The target was a cupin domain, a compact β-barrel fold, from a protein annotated as containing an (S)-ureidoglycine aminohydrolase cupin domain.

Target sequence: MVKFDKKKPTQEELTKLGVKEWGTWTKEVSEFPWEYDSKETFYVLEGEAEIASEGETISFGPGDLVTCYSGLKCTWNVKKPIKKHYRFGD

The binder was a nanobody of 118 residues, numbered here sequentially along the chain and not by an antibody scheme.

Starting nanobody: QVQLQESGGGLVQPGGSLRLSCAASGSVDRILITGWYRQVPGKERELVATILSSGRTNFADSARGRFTISRGNAKNTVYLQMNNLKPEDTAVYYCWSVEQGGTYRQTWGQGTQVTVSS

Backbone model:
């Protein structure tokens, strides 16, 4: 079962998704647990972080488009203050 | 929406203990995570401890081993038990929560002063 994935989207993909209209979220350097009850898709503008779940880790930074699926239980580790556009749901 | 009210701060001698309380009201069923930040004047606030609605916890290195975080039976109150307090723990402590999904709605309490001084 896919828990999360990451890609480097093209400008065309970002425009089609409407990323500029999504919400904006920031977080300081920190480590905290997280559990998803709905899918989140986010595009990183600044910073660096990773998400760990059941022995698997994904790292991301500016330019990454990341999806975290409903049911994911994880730990966020923000390495550099992160800024991202985000959207919940399908 | 969620509202948060802190209590339990005060003046304590080095080596003492305090228990902070964070009472939540409103749409409490939507809370994913509750935590405590602290802030010393002139410095950035820092996350000290967190607890998920599921009960999973995490602590900053500065708190690990001396502080514990727990939830009351009704899940509307979160406690920060602070033991072996030191002058460097002096700060305003803020309760903080984030609601599940949607807009990452964050709520902050008003803050409660903890002062550790002889």
């Amino acid at each position: 079962m896919v828990k999360f994935d990451k890609k480097k989207p093209t400008q065309e993909e970002l425009t089609k998704l409407g990323v500029k209209e999504w919400g904006t979220w920031t977080k300081e350097v920190s480590e905290f647990p997280w559990e998803y009850d709905s899918k989140e898709t986010f595009y990183v503008l600044e910073g660096e972080a990773e998400i760990a779940s059941e022995g698997e880790t994904i790292s991301f930074g500016p330019g990454d488009l990341v999806t975290c699926y409903s049911g994911l239980k994880c730990t966020w580790n923000v390495k550099k203050p992160i800024k991202k556009h985000y959207r919940f749901g399908d | 929406q969620v509202q948060l009210q802190e209590s339990g701060g005060g003046l304590v001698q080095p080596g003492g203990s305090l228990r902070l309380s964070c009472a939540a009201s409103g749409s409490v069923d939507r809370i994913l995570i509750t935590g405590w930040y602290r802030q010393v004047p002139g410095k950035e606030r820092e996350l000290v401890a967190t607890i998920l609605s599921s009960g999973r916890t995490n602590f900053a290195d500065s708190a690990r081993g001396r502080f514990t975080i727990s939830r009351g039976n009704a899940k509307n109150t979160v406690y920060l038990q602070m033991n072996n307090l030191k002058p460097e723990d002096t700060a305003v402590y803020y309760c903080w929560s984030v609601e599940q999904g949607g807009t990452y709605r964050q709520t902050w309490g008003q803050g409660t002063q903890v002062t550790v001084s002889s």

The site lay mostly on β-strands. It included the target's W25, K27, the stretch from S30 to Y36, E40, K73 to T75, Y86 and F88, along with the loop residues E28, D37 and S38, so it mixed aromatic surfaces with charged groups. Nothing was tested at the bench, and every structure and effect on binding came from computation. Each mutant carried one edit to the current lead, which at first was the starting nanobody.

## Mutant 1: I33->L

Set against the current lead, the I33->L mutant was predicted to bind far less well. The binder's I33, in CDR1, had rested against the target's P33 and W34, and with leucine the complex could not be modelled reliably. Leucine is equally hydrophobic and differs only in where it branches, so the original contacts did not explain so large a loss.

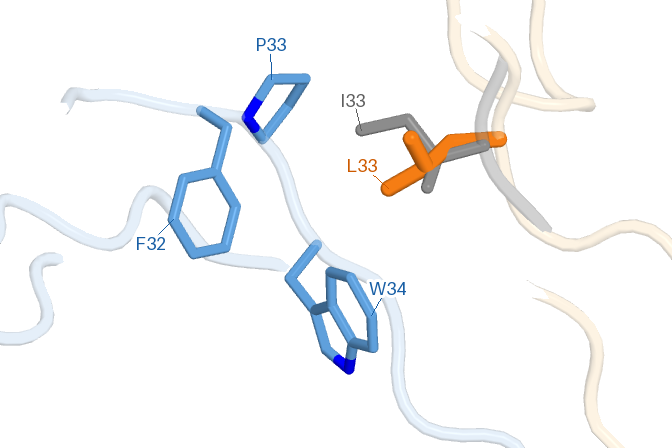
I33->L laid onto the earlier pose near the target's F32, P33 and W34, with the old side chain gray, the new one orange and target residues blue. Each close-up shows one of several predicted models, with close polar atoms joined by dashes; only those that persist from model to model count as bonds in the text.

## Mutant 2: G101->S

Introduced into this binder, G101->S was a large setback for predicted binding. G101, in CDR3, had only grazed the target's D37, S38 and F88, yet the serine mutant found no convincing placement. Glycine allows backbone angles and close approaches that other residues disfavor, and the loop may have depended on either.

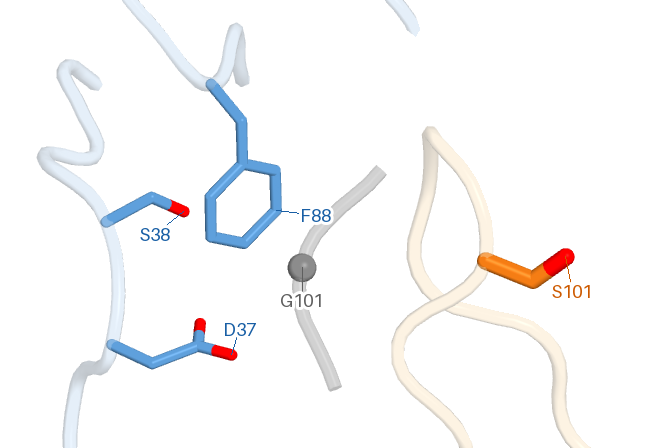
G101->S superimposed on the earlier pose, with the target's D37, S38 and F88.

## Mutant 3: R56->N

R56->N seemed to diminish the modelled affinity greatly. From CDR2, the arginine had lain against the target's P33, formed a salt bridge with E35, and hydrogen-bonded to T75 and the backbone of C74. The mutant had no dependable binding geometry. Asparagine, short and neutral, probably could not span these partners or complement the acid.

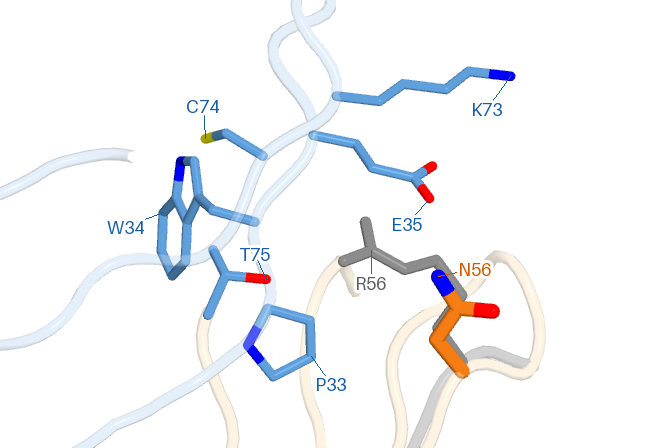
R56->N laid onto the earlier pose beside the target's P33 to E35 and K73 to T75.

## Mutant 4: Y104->F

Following Y104->F, the computed affinity fell steeply relative to the current lead. This CDR3 tyrosine had nestled among the target's W25, W34, E40, K84, Y86 and F88, with hydrogen bonds to E40 and K84. Phenylalanine kept the ring and lost only the hydroxyl, yet no trustworthy complex emerged. The pocket apparently required a polar tip for its charged residues.

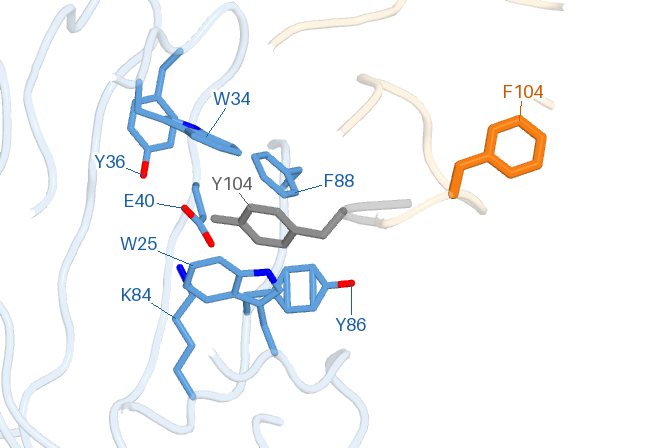
Y104->F on the earlier pose, among the target's W25, W34, Y36, E40, K84, Y86 and F88.

## Mutant 5: Y104->D

The Y104->D mutant was predicted to be far inferior to the current lead, and its position on the target was uncertain. Aspartate offered polarity without the ring that had filled the aromatic pocket, and would have brought a negative charge toward the target's E40. Read alongside the phenylalanine result, this suggested that the ring and hydroxyl worked together.

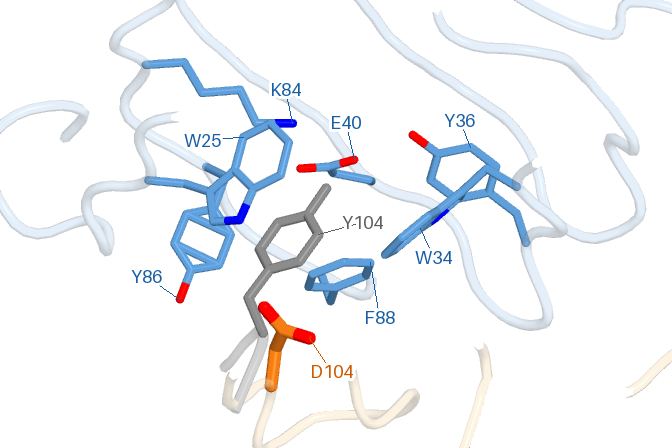
Y104->D on the earlier pose, surrounded by the target's W25, W34, Y36, E40, K84, Y86 and F88.

## Mutant 6: L52->N

In the model, L52->N was a severe setback for binding. The CDR2 leucine had covered the target's P33, W34 and E35, and without it no clear docking arrangement was found. Asparagine is similar in outline but polar, and burying its amide there would probably have cost hydration with little in return.

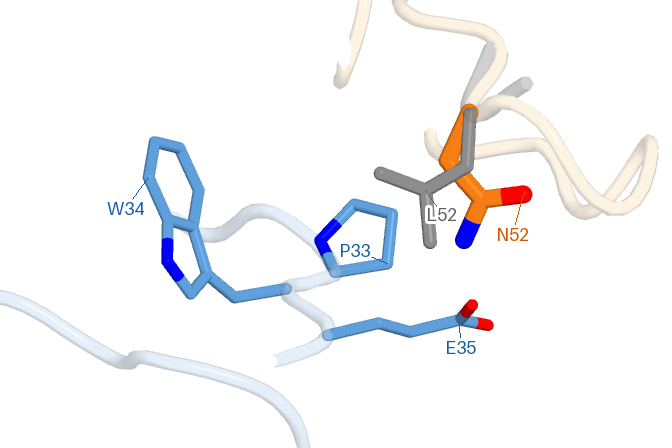
L52->N overlaid on the earlier pose next to the target's P33, W34 and E35.

## Mutant 7: L32->Y

L32->Y appeared to weaken the predicted affinity sharply. The binder's L32, in CDR1, had leaned on the target's W34, whereas the tyrosine mutant could not be placed with confidence. An aromatic partner for tryptophan is chemically plausible, but the broad, rigid ring may have been the wrong shape for the space available.

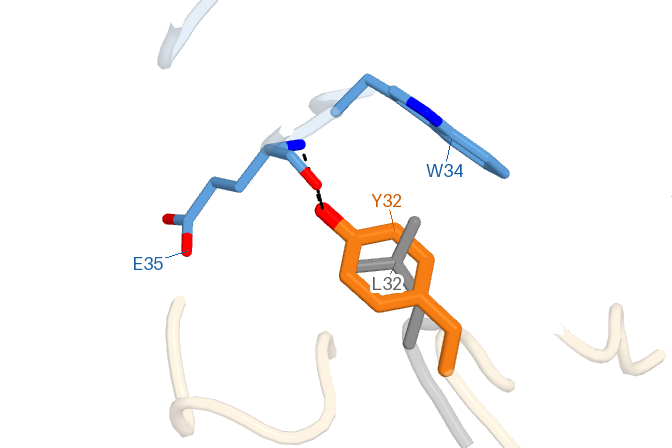
L32->Y with the target's W34 and E35.

## Mutant 8: R56->K

With R56->K, the expected affinity dropped far below that of the current lead, and the binding mode became unreliable. Lysine preserved the positive charge that had paired with the target's E35. It lacked the flat guanidinium group, however, which can donate hydrogen bonds in several directions. Engaging E35, T75 and the C74 backbone together evidently took more than charge.

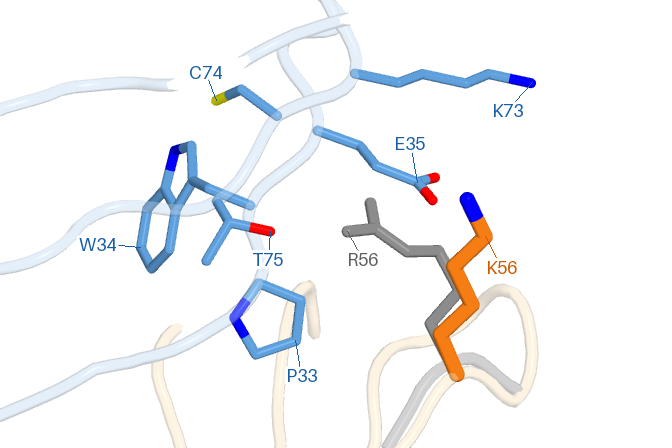
R56->K laid onto the earlier pose near the target's P33 to E35 and K73 to T75.

## Mutant 9: Q106->D

The Q106->D mutant was predicted to bind better and became the current lead. Both glutamine and aspartate at this CDR3 position merely brushed the target's W25. Elsewhere, the binder's Y104 gained a backbone hydrogen bond to the target's Y86, while the binder's N58 lost its bond to the E31 backbone and Q100 eased away from the target's D37. The benefit may have come indirectly from a resettled CDR3, since the aspartate's own contact did not account for it.

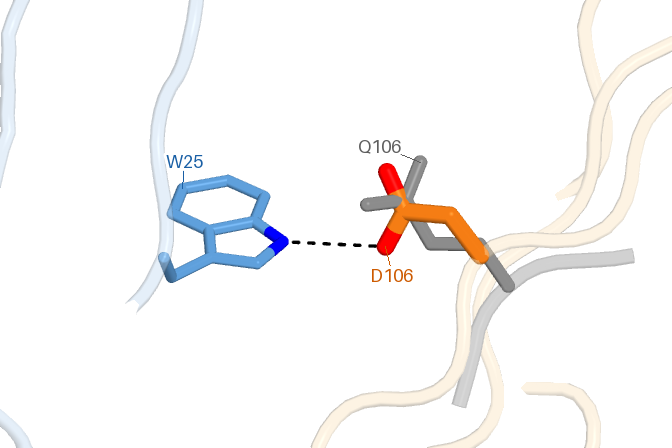
Q106->D beside the target's W25.

## Mutant 10: R56->P

Introduced into the new lead, R56->P was a major setback for computed binding and left no credible complex. The arginine had still held its salt bridge with the target's E35 and its hydrogen bond to the C74 backbone. Proline could supply neither, and its constrained backbone may also have distorted CDR2.

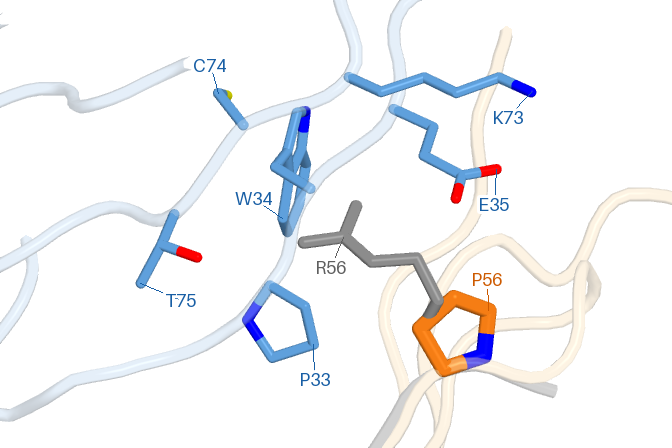
R56->P superimposed on the earlier pose, with the target's P33 to E35 and K73 to T75.

## Mutant 11: L52->Y

L52->Y seemed to reduce the modelled affinity drastically. The leucine's fit against the target's P33, W34 and E35 gave way to a poorly defined complex. Tyrosine offered ample surface for packing but was probably too bulky. Together with the asparagine mutant, it pointed to a need for a nonpolar side chain of moderate size.

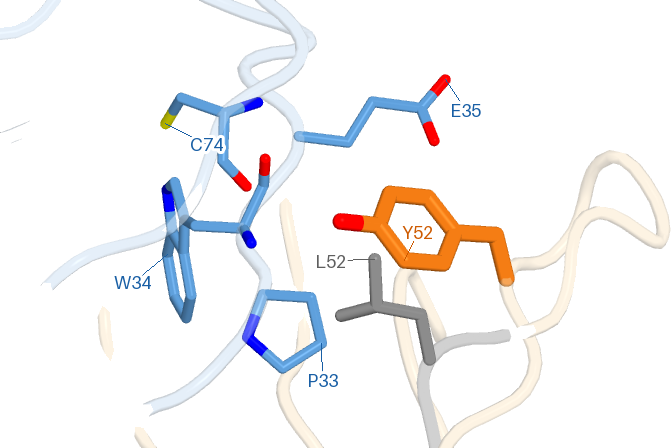
L52->Y near the target's P33, W34, E35 and C74.

## Mutant 12: Q100->L

Predicted affinity after Q100->L was much lower than that of the current lead. The CDR3 glutamine had made only glancing contact with the target's D37, yet the leucine mutant had no reliable placement. A greasy side chain may have suited this acidic edge poorly, but so light a contact did not explain the size of the effect.

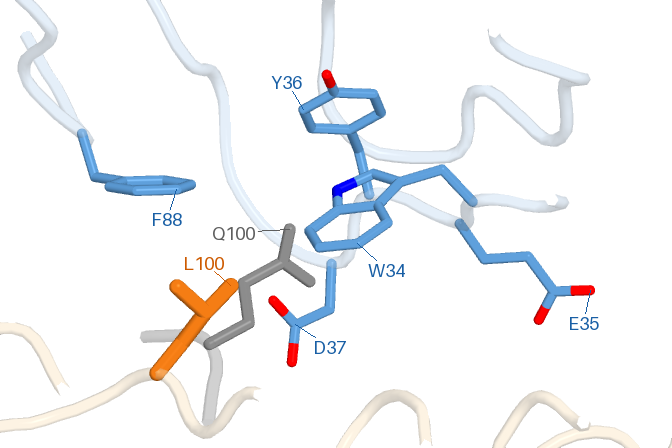
Q100->L laid onto the earlier pose near the target's W34 to D37 and F88.

## Mutant 13: L32->R

The L32->R mutant was computed to be superior in binding and replaced the current lead, with Q106->D retained. Like leucine, arginine packed against the target's W34, but it also hydrogen-bonded to the E35 backbone and formed a salt bridge with the target's D37. The binder's R56 gained a bond to the W34 backbone, while its I33 and V98 lost their packing on the target's P33 and W34, respectively. Unlike tyrosine, arginine had a flexible stem and a charged tip, which probably let it follow the tryptophan and reach the acid beyond.

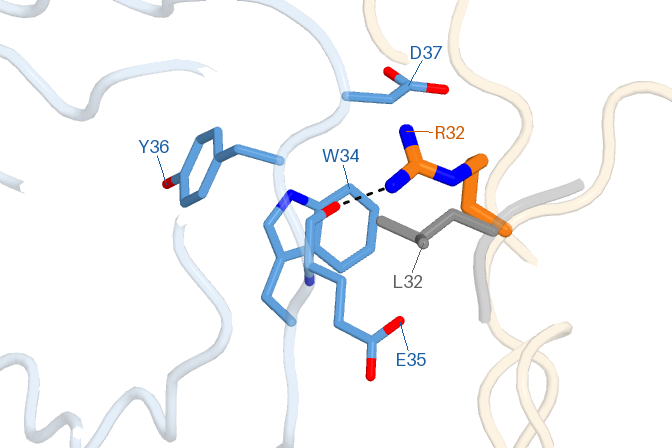
L32->R alongside the target's W34, E35, Y36 and D37.

## Mutant 14: I33->L

Introduced into this later binder, I33->L was predicted to be about neutral for binding and was not kept. Isoleucine had packed on the target's F32 and W34. Leucine did the same and added P33, while the binder's Q100 came to rest on W34. Since the same edit had been very damaging in the starting design, the intervening edits, perhaps through the anchoring by the binder's R32, seemed to have made this position more forgiving.

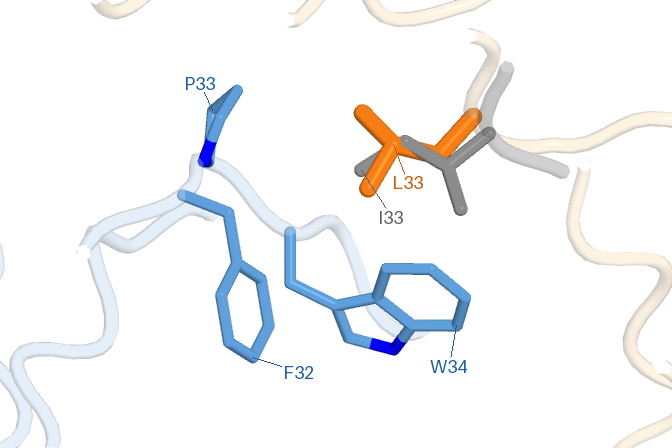
I33->L with the target's F32, P33 and W34.

## Mutant 15: N58->G

N58->G appeared to enhance the predicted affinity, and it joined Q106->D and L32->R in the current lead. By this stage the CDR2 asparagine had been hydrogen-bonded to the target's E31 and packed against E31, F32 and P33. Glycine barely reached P33. The lost contacts did not explain a gain, although removing the side chain may have eased crowding or spared the cost of burying an amide.

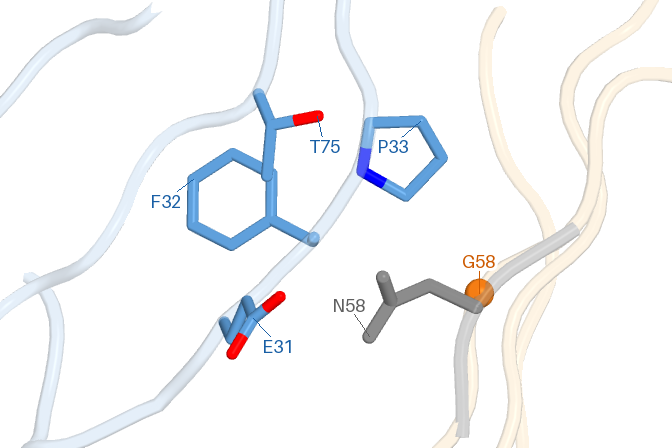
N58->G near the target's E31, F32, P33 and T75.

## Mutant 16: T103->G

Following T103->G, the modelled affinity was roughly maintained, and the current lead stood. Threonine and glycine alike only skimmed the target's Y86 and F88. This CDR3 side chain therefore seemed to contribute little, despite lying next to the binder's Y104.

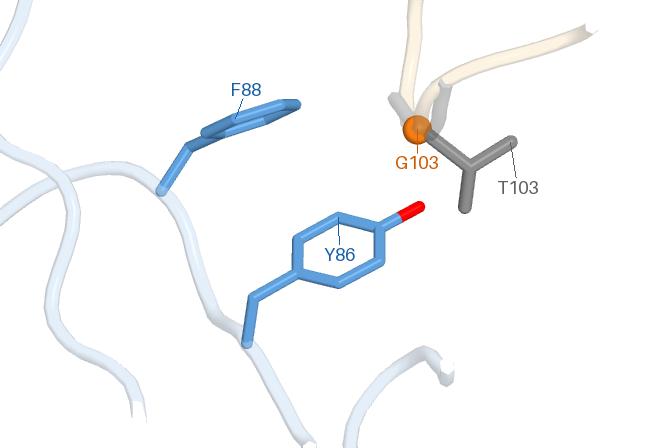
T103->G beside the target's Y86 and F88.

## Mutant 17: Y104->D

Set against the current lead, the Y104->D mutant was predicted to bind far worse, with no settled geometry. The tyrosine had packed among the target's W25, W34, E40, Y86 and F88, hydrogen-bonding to E40 and, through its backbone, to Y86. As in the starting design, a short acid probably left the pocket unfilled and was repelled by E40. The gains made elsewhere did not compensate.

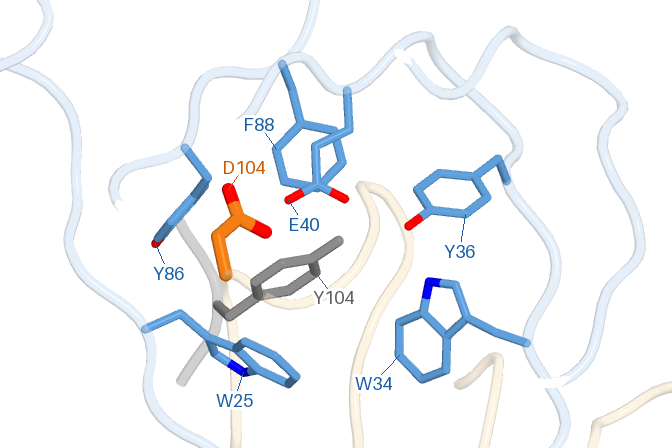
Y104->D on the earlier pose, among the target's W25, W34, Y36, E40, Y86 and F88.

## Mutant 18: D29->S

In the computed comparison, D29->S made little difference to binding and was not adopted. Neither aspartate nor serine at this CDR1 position kept up any contact with the target, which was consistent with the indifference to losing the charge.

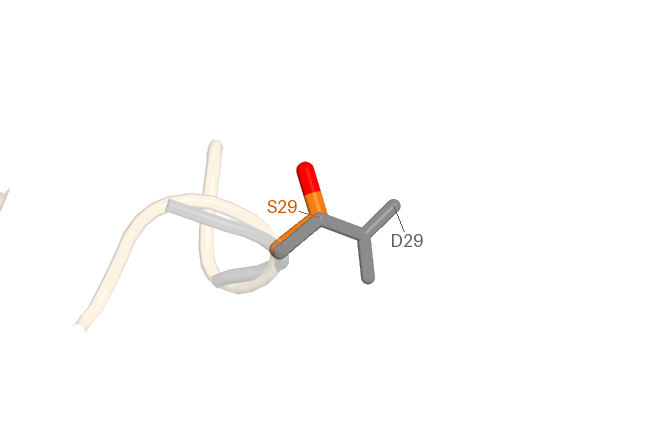
D29->S, with no target residue close enough to be drawn.

## The resulting design

The best design overall combined L32->R + N58->G + Q106->D. It was predicted to bind far better than the starting nanobody, and its interface was modelled with confidence.

Final nanobody: QVQLQESGGGLVQPGGSLRLSCAASGSVDRIRITGWYRQVPGKERELVATILSSGRTGFADSARGRFTISRGNAKNTVYLQMNNLKPEDTAVYYCWSVEQGGTYRDTWGQGTQVTVSS

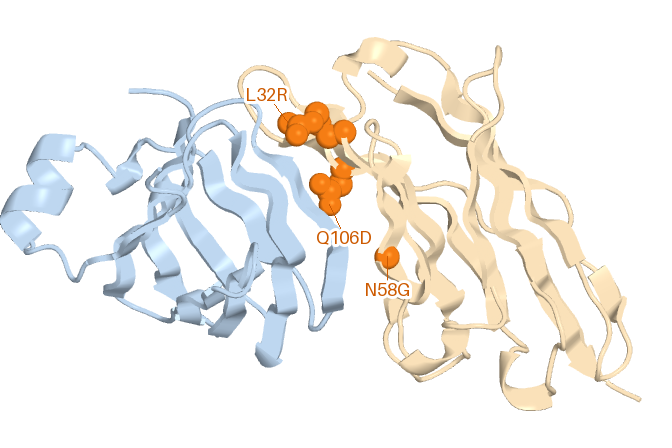
The whole final complex, with the target pale blue, the binder pale orange and the side chains that differ from the start as orange spheres.

## What the target asked of a binder

The predictions favored a tyrosine at binder position 104, with its ring among the target's W25, W34, Y86 and F88 and its hydroxyl bonded to E40. Along the target's P33 to D37, they favored arginine at binder position 56 to engage E35 and nearby backbone, and arginine at 32 to lie on W34 and pair with D37. Between these, leucine at 52 and a branched aliphatic residue at 33 supplied the nonpolar packing.

Further support came from the binder's S54 on the target's E35, its Y37 on K27 and E28, its L47 on S30 and F32, and its W96 on K27, though none of these was varied. Glycine at 58 and aspartate at 106 were preferred despite making little contact, while the edits at 29 and 103 hardly mattered.

The models argued against phenylalanine or aspartate at 104, against lysine, asparagine or proline at 56, against a polar or bulky residue at 52, and against tyrosine at 32. They also favored leaving the binder's Q100 and G101 alone, because even these lightly touching CDR3 residues were sensitive to the replacements tried.